Client: This site mixes acidic side chains with hydrophobic ones, on helices beside a loop. How does a binder cover the greasy parts without burying charges or backbone groups that have no partner? The target is a DNA-binding ferritin-like protein (Dps family) from Actinomycetes.

Target sequence: MAISISDITTKLIGDKKRWRAYKARTASLPTSHRTAVDGIERYLMYTGPSDGDQLMRMLNDLADLFEQSAADATSVRTIVGDDPIAFAEDFKANYGLGSWLSKEQQRLVDAIDEADREQGN

Starting nanobody: EVQLVESGGGLVQPGGSLRLSCAASGFTISDYPVAWYRQAPGKGRELVAGIYLSGQKVYADSVKGRFTISRDNAKNTLYLQMNSLRPEDTAVYYCAAARTIIALHRNPDHWGQGTLVTVSS

Co-folded model of the target and the binder:
Amino acid sequence: MAISISDITTKLIGDKKRWRAYKARTASLPTSHRTAVDGIERYLMYTGPSDGDQLMRMLNDLADLFEQSAADATSVRTIVGDDPIAFAEDFKANYGLGSWLSKEQQRLVDAIDEADREQGN
Amino acid sequence: EVQLVESGGGLVQPGGSLRLSCAASGFTISDYPVAWYRQAPGKGRELVAGIYLSGQKVYADSVKGRFTISRDNAKNTLYLQMNSLRPEDTAVYYCAAARTIIALHRNPDHWGQGTLVTVSS
Repeated sequence: MAISISDITTKLIGDKKRWRAYKARTASLPTSHRTAVDGIERYLMYTGPSDGDQLMRMLNDLADLFEQSAADATSVRTIVGDDPIAFAEDFKANYGLGSWLSKEQQRLVDAIDEADREQGN
Repeated sequence: EVQLVESGGGLVQPGGSLRLSCAASGFTISDYPVAWYRQAPGKGRELVAGIYLSGQKVYADSVKGRFTISRDNAKNTLYLQMNSLRPEDTAVYYCAAARTIIALHRNPDHWGQGTLVTVSS
């Protein structure tokens, strides 16, 4: 069962005021930049941080980047490169260990370290 | 303390090639987004090429296909191979590093002193 963007905004953000303010920013971009941001935004909403404050910080930083790119007449490809998935992963890496995956990764590391200590190591 | 030191600039004829180097100290170059910028006389600085954490490379449209950015993590050094040089590539070239992709494109945290590239007959 697929979770919608509306479900994500309700669950993670709660008060939609921040979301609507962000959407107003991206709606004002030139068509090419808005198309790019919409695609990247969707990817980040489904794969990015589970913390609503971090999610909104990340999305506003995305808007900042593309607003500057549009103002400087920098092409979308100069920002994103030839691998949009790699770009999105690189971009979101700065928004921390707040994700469920990062927490589960750390739990696994901790568990193996504990097991090693229990064997006297 | 972070330092970036560029080298390899010089005078070259149109159609020629140069390789710029940027030796980094005080940080590990593979841990941060890094880029080459250039500043032509009377103009602002512009991003020429960048490498993100994943190793994905991005290029200004004006240099795509002619310039190649790379890094050597063992030497902690960033490179720019410049081929098919044109008079309009004449500029001071700067190495830059930032904590985030947005900073790399908007206002990098650290800059080198620059190396002059002159392309003329």

Consultant: Comparing variants offers clues. All structures and binding effects here come from computer modelling rather than measurement. Numbering is sequential along each chain, not an antibody scheme, and each design is built on and compared with the best so far, the incumbent.

Client: What does V58A do in the binder's CDR2?

Consultant: It is predicted to bind far worse. V58 only grazes the target from T78 to G81, yet with alanine the complex cannot be placed reliably. Such light contacts do not explain so large a loss.

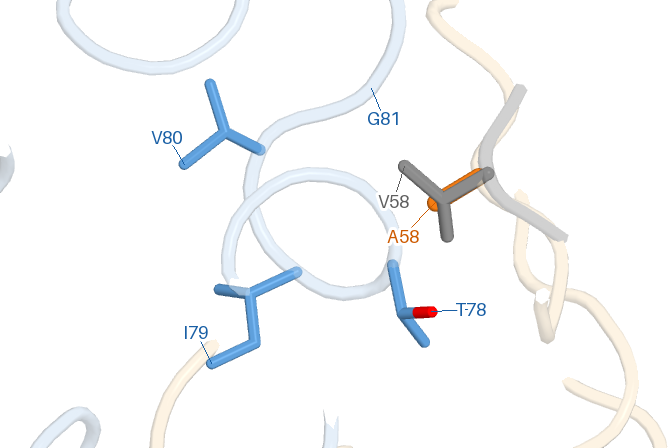
Binder edit V58A beside target T78 to G81, with the old side chain gray, the new one orange and target residues blue. In every panel, a dashed line is a polar contact in that particular model; some don't hold up in repeat predictions, and the text doesn't count them.

Client: And Y52R in CDR2, with I102R and H105D in CDR3?

Consultant: Predicted binding is greatly reduced. Binder Y52 hydrogen-bonds to the backbone of target I79 and rests against F87 and D90. Binder I102 meets target D61, D64 and L65, while H105 covers target L65 and I79. No dependable pose emerges. Placing charges near hydrophobic surface may be costly, but the edits cannot be separated.

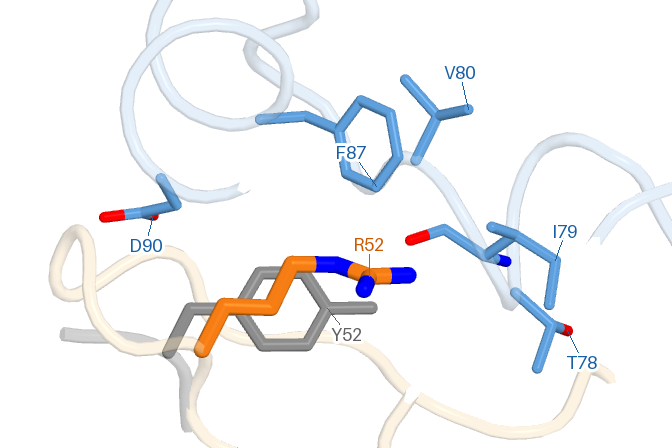
Y52R overlaid on the incumbent's pose, near target I79, F87 and D90.

Client: What about T100N in CDR3?

Consultant: The design is a much poorer predicted binder. T100 lies against target N94. Asparagine gives up threonine's methyl group and branching near the backbone, which may matter for fit, though its own contacts are uncertain.

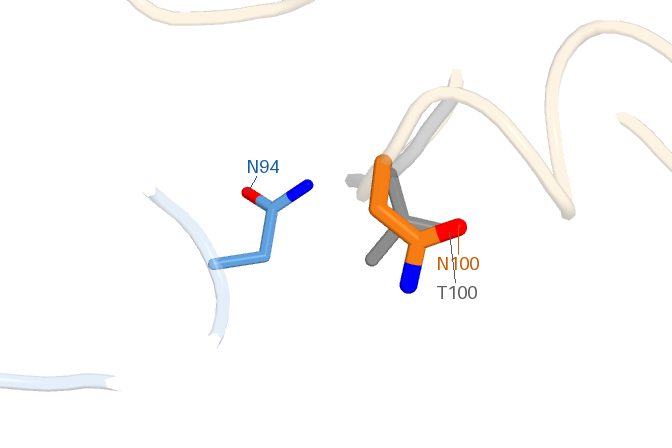
T100N overlaid on the incumbent's pose, beside target N94.

Client: How does Q56R in CDR2 fare?

Consultant: The predicted effect is strongly negative. Q56 hydrogen-bonds to the target backbone at V80, D82 and D83, and touches A86. The arginine design has no trustworthy pose. An amide both donates and accepts hydrogen bonds, whereas arginine's longer side chain only donates, so it probably suits this loop less well.

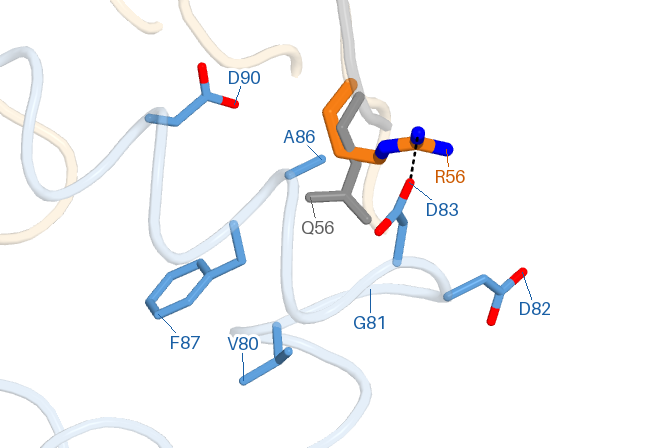
Q56R beside the target stretch from V80 to D83.

Client: And I101A in CDR3?

Consultant: It is predicted to bind worse. I101 sits against target F87, D90 and F91. Alanine's placement is unresolved, but a lone methyl presumably covers less of those aromatic rings.

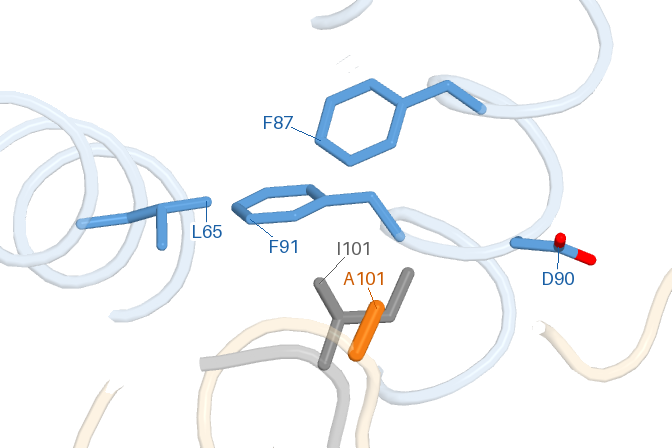
I101A near target F87, D90 and F91.

Client: What happens with Y52W?

Consultant: Predicted binding is sharply reduced. Tryptophan remains aromatic but is bulkier and lacks tyrosine's hydroxyl. It may lose the bond to target I79 or crowd F87; without a reliable pose, both are inferences.

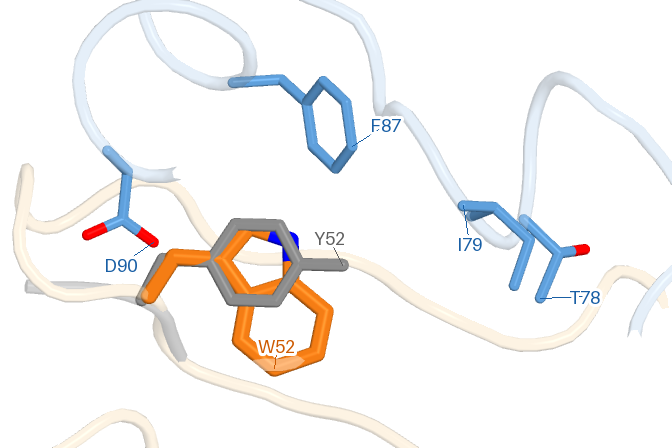
Y52W among target T78, I79, F87 and D90.

Client: And I101G?

Consultant: That edit is predicted to be harmful. Glycine removes the side chain that meets target F87 and F91, and may loosen CDR3. As with alanine, the resulting contacts are uncertain.

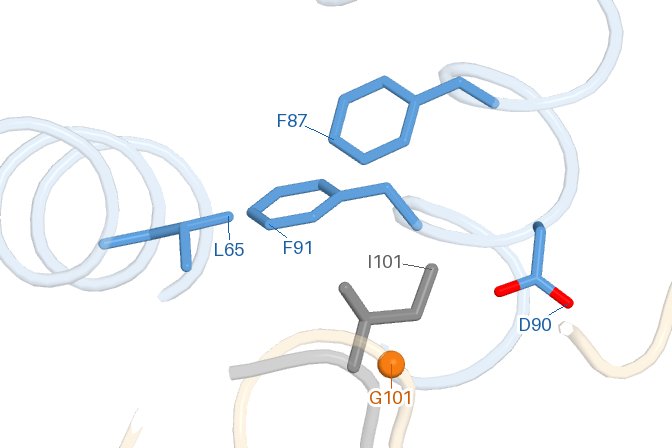
I101G near target L65, F87, D90 and F91.

Client: Suppose Y52W comes with T100S and I101L?

Consultant: The combination is predicted to bind far worse. It alters the residues facing target I79, F87, F91 and N94, and yields no clear pose. Y52W is very unfavorable alone, so this says little about serine or leucine.

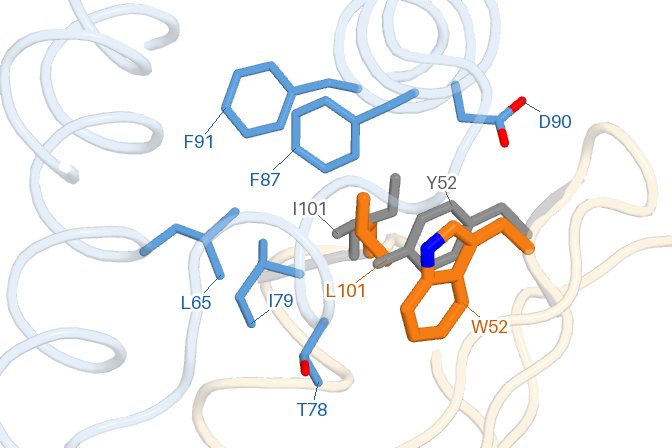
I101L and Y52W around target I79, F87, D90 and F91.

Client: What about Y52F, T100N and H105F together?

Consultant: Predicted binding is reduced. F52 lacks a hydroxyl to offer target I79, and F105 replaces a polar ring beside target L65, but the new arrangement is unclear. The loss is milder than with T100N alone, which the contacts do not explain.

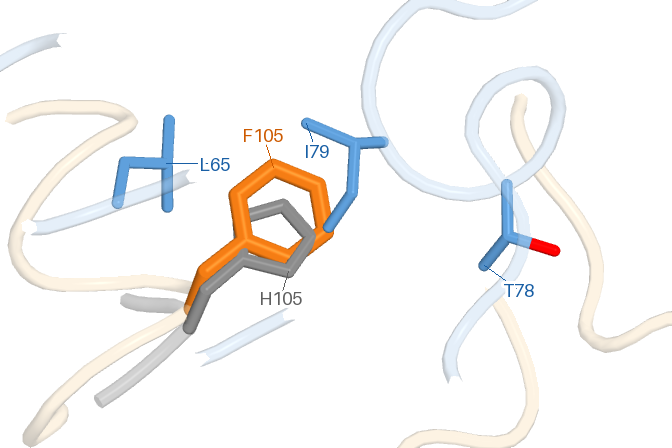
H105F beside target L65, T78 and I79.

Client: And Y52N, S54L and V58L, all in CDR2?

Consultant: This is a far poorer predicted binder. It removes the ring lying on target F87 and the serine hydroxyl that bonds to target D90, and enlarges the side chain near target T78. No reliable pose shows which matters most. The starting design remains the incumbent.

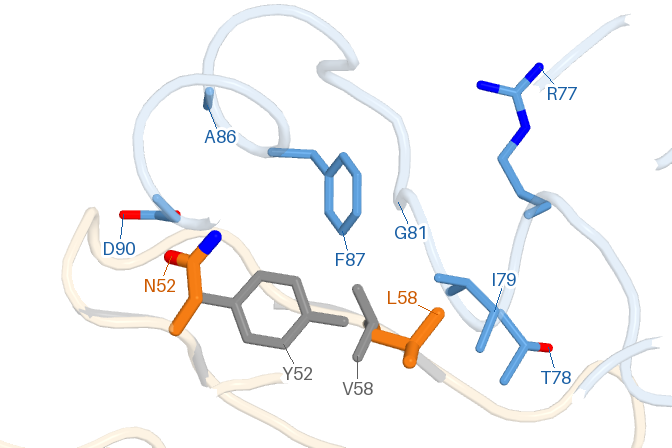
Y52N and V58L overlaid on the incumbent's pose, near target T78, I79, F87 and D90.

Client: What does I102L do in CDR3?

Consultant: Predicted binding is greatly improved, and this design becomes the incumbent. Leucine meets target D61, D64 and L65, just as isoleucine does. Elsewhere, binder V58 settles against target T78, while Q56 loses its contact with target A86. Moving the side chain's branch outward may let the whole nanobody seat better, though the unchanged partners alone cannot explain the gain.

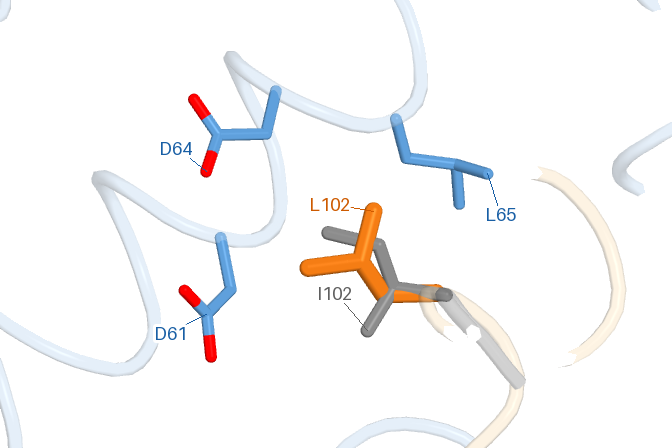
I102L against target D61, D64 and L65.

Client: How does Q56R fare with L102 present?

Consultant: It is predicted to bind much worse. Arginine forms a salt bridge with target D83, but glutamine's bonds to the backbone of V80, D82 and D83 disappear. An exposed charge pair apparently does not repay that loss.

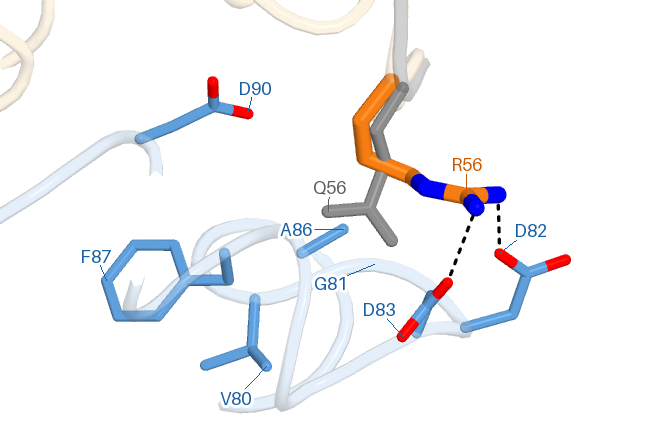
Q56R near target V80, G81, D82 and D83.

Client: And Q56N?

Consultant: The design is a better predicted binder, so N56 carries forward. The shorter amide keeps the bond to target V80's backbone and gains contact with A86, while giving up the bonds to D82 and D83. A compact fit seems to count for more than the number of hydrogen bonds.

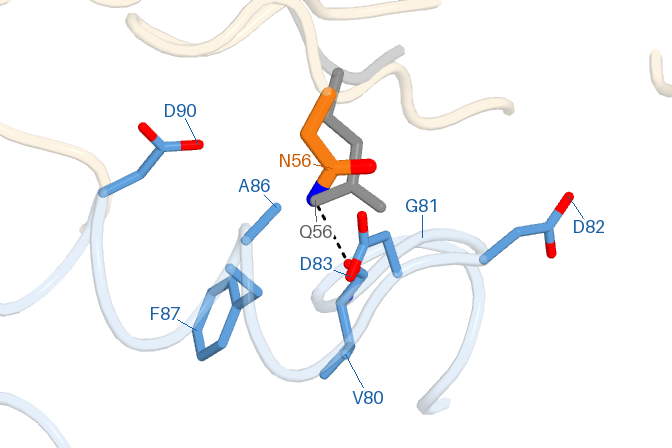
Q56N beside target V80 to D83 and A86.

Client: What about L53P in CDR2, with R99H and R106K in CDR3?

Consultant: The predicted effect is positive, and all three join the incumbent. Proline rests against target D90, which leucine only brushes. H99 keeps the backbone hydrogen bond to target N94. K106 loses arginine's salt bridge with target D64 and scarcely reaches D64 or Q68. Proline may stiffen CDR2 usefully, but no single edit can take the credit.

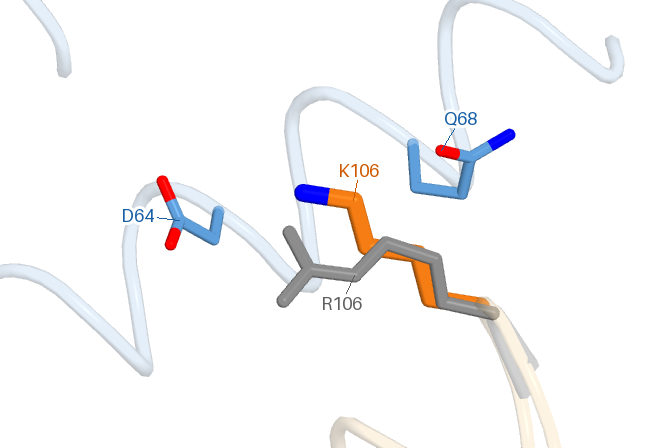
R106K near target D64 and Q68.

Client: And S54I and Y59F in CDR2, with H105L in CDR3?

Consultant: Together they are predicted to be harmful, so the incumbent stays. I54 touches target A86, E89 and D90 and keeps its backbone bond to D90, but loses serine's side-chain bond. F59 retains the backbone bond to target T78, and L105 still meets target L65 and I79. Binder N56 gains contact with target D83, while the binder's framework D61 loses its bond to target S75. The lost polar contacts may outweigh the added packing.

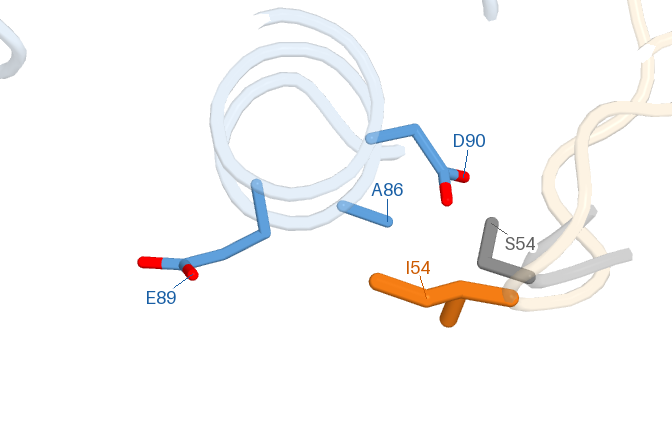
S54I beside target A86, E89 and D90.

Client: What does I101W do?

Consultant: Predicted binding is greatly reduced, and I101 stays. Isoleucine fits against target F87, D90 and F91, whereas tryptophan gives no dependable pose. Given alanine and glycine, this spot seems to suit a medium-sized side chain.

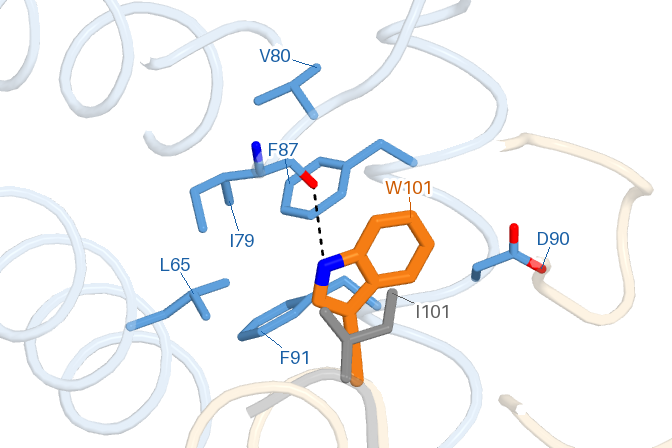
I101W among target L65, I79, F87 and F91.

Client: Which design ranks highest overall?

Consultant: The one carrying L53P, Q56N, R99H, I102L and R106K. It is predicted to bind far better than the start, with a confidently modelled interface.

Its sequence: EVQLVESGGGLVQPGGSLRLSCAASGFTISDYPVAWYRQAPGKGRELVAGIYPSGNKVYADSVKGRFTISRDNAKNTLYLQMNSLRPEDTAVYYCAAAHTILALHKNPDHWGQGTLVTVSS

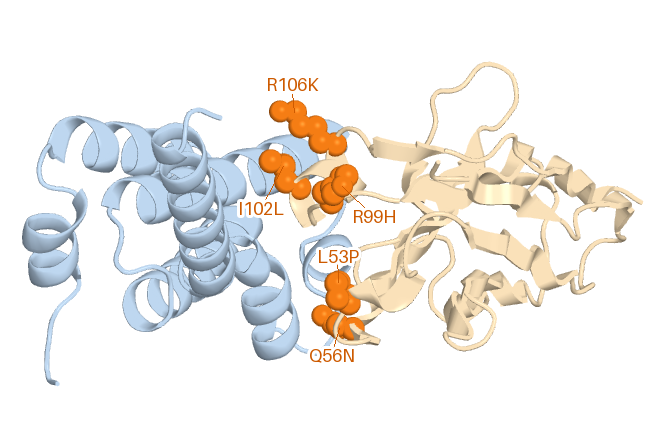
The whole final complex, with the target pale blue, the binder pale orange and side chains that differ from the start as orange spheres.

Client: So what does this target want from a binder?

Consultant: In CDR3, the predictions favor medium-sized aliphatic side chains: I101 against target F87 and F91, and leucine over isoleucine at 102, against target D61, D64 and L65. Alongside them, binder T100 meets target N94, and H105 covers target L65 and I79.

In CDR2, they favor neutral hydrogen-bonding groups: Y52 reaching target I79's backbone with its ring on F87, a short amide at 56 for the backbone around target V80, and probably serine at 54 for target D90. Valine at 58, against target T78, is preferred to alanine. Hydrogen bonds from binder Y59, D61 and H99 to target T78, S75 and N94, respectively, add further support.

The predictions argue against tryptophan at binder 52 or 101, shrinking 58 or 101, asparagine at 100, and arginine at 56. Acidic as this surface is, close fit and backbone hydrogen bonding appear to serve it better than added positive charge.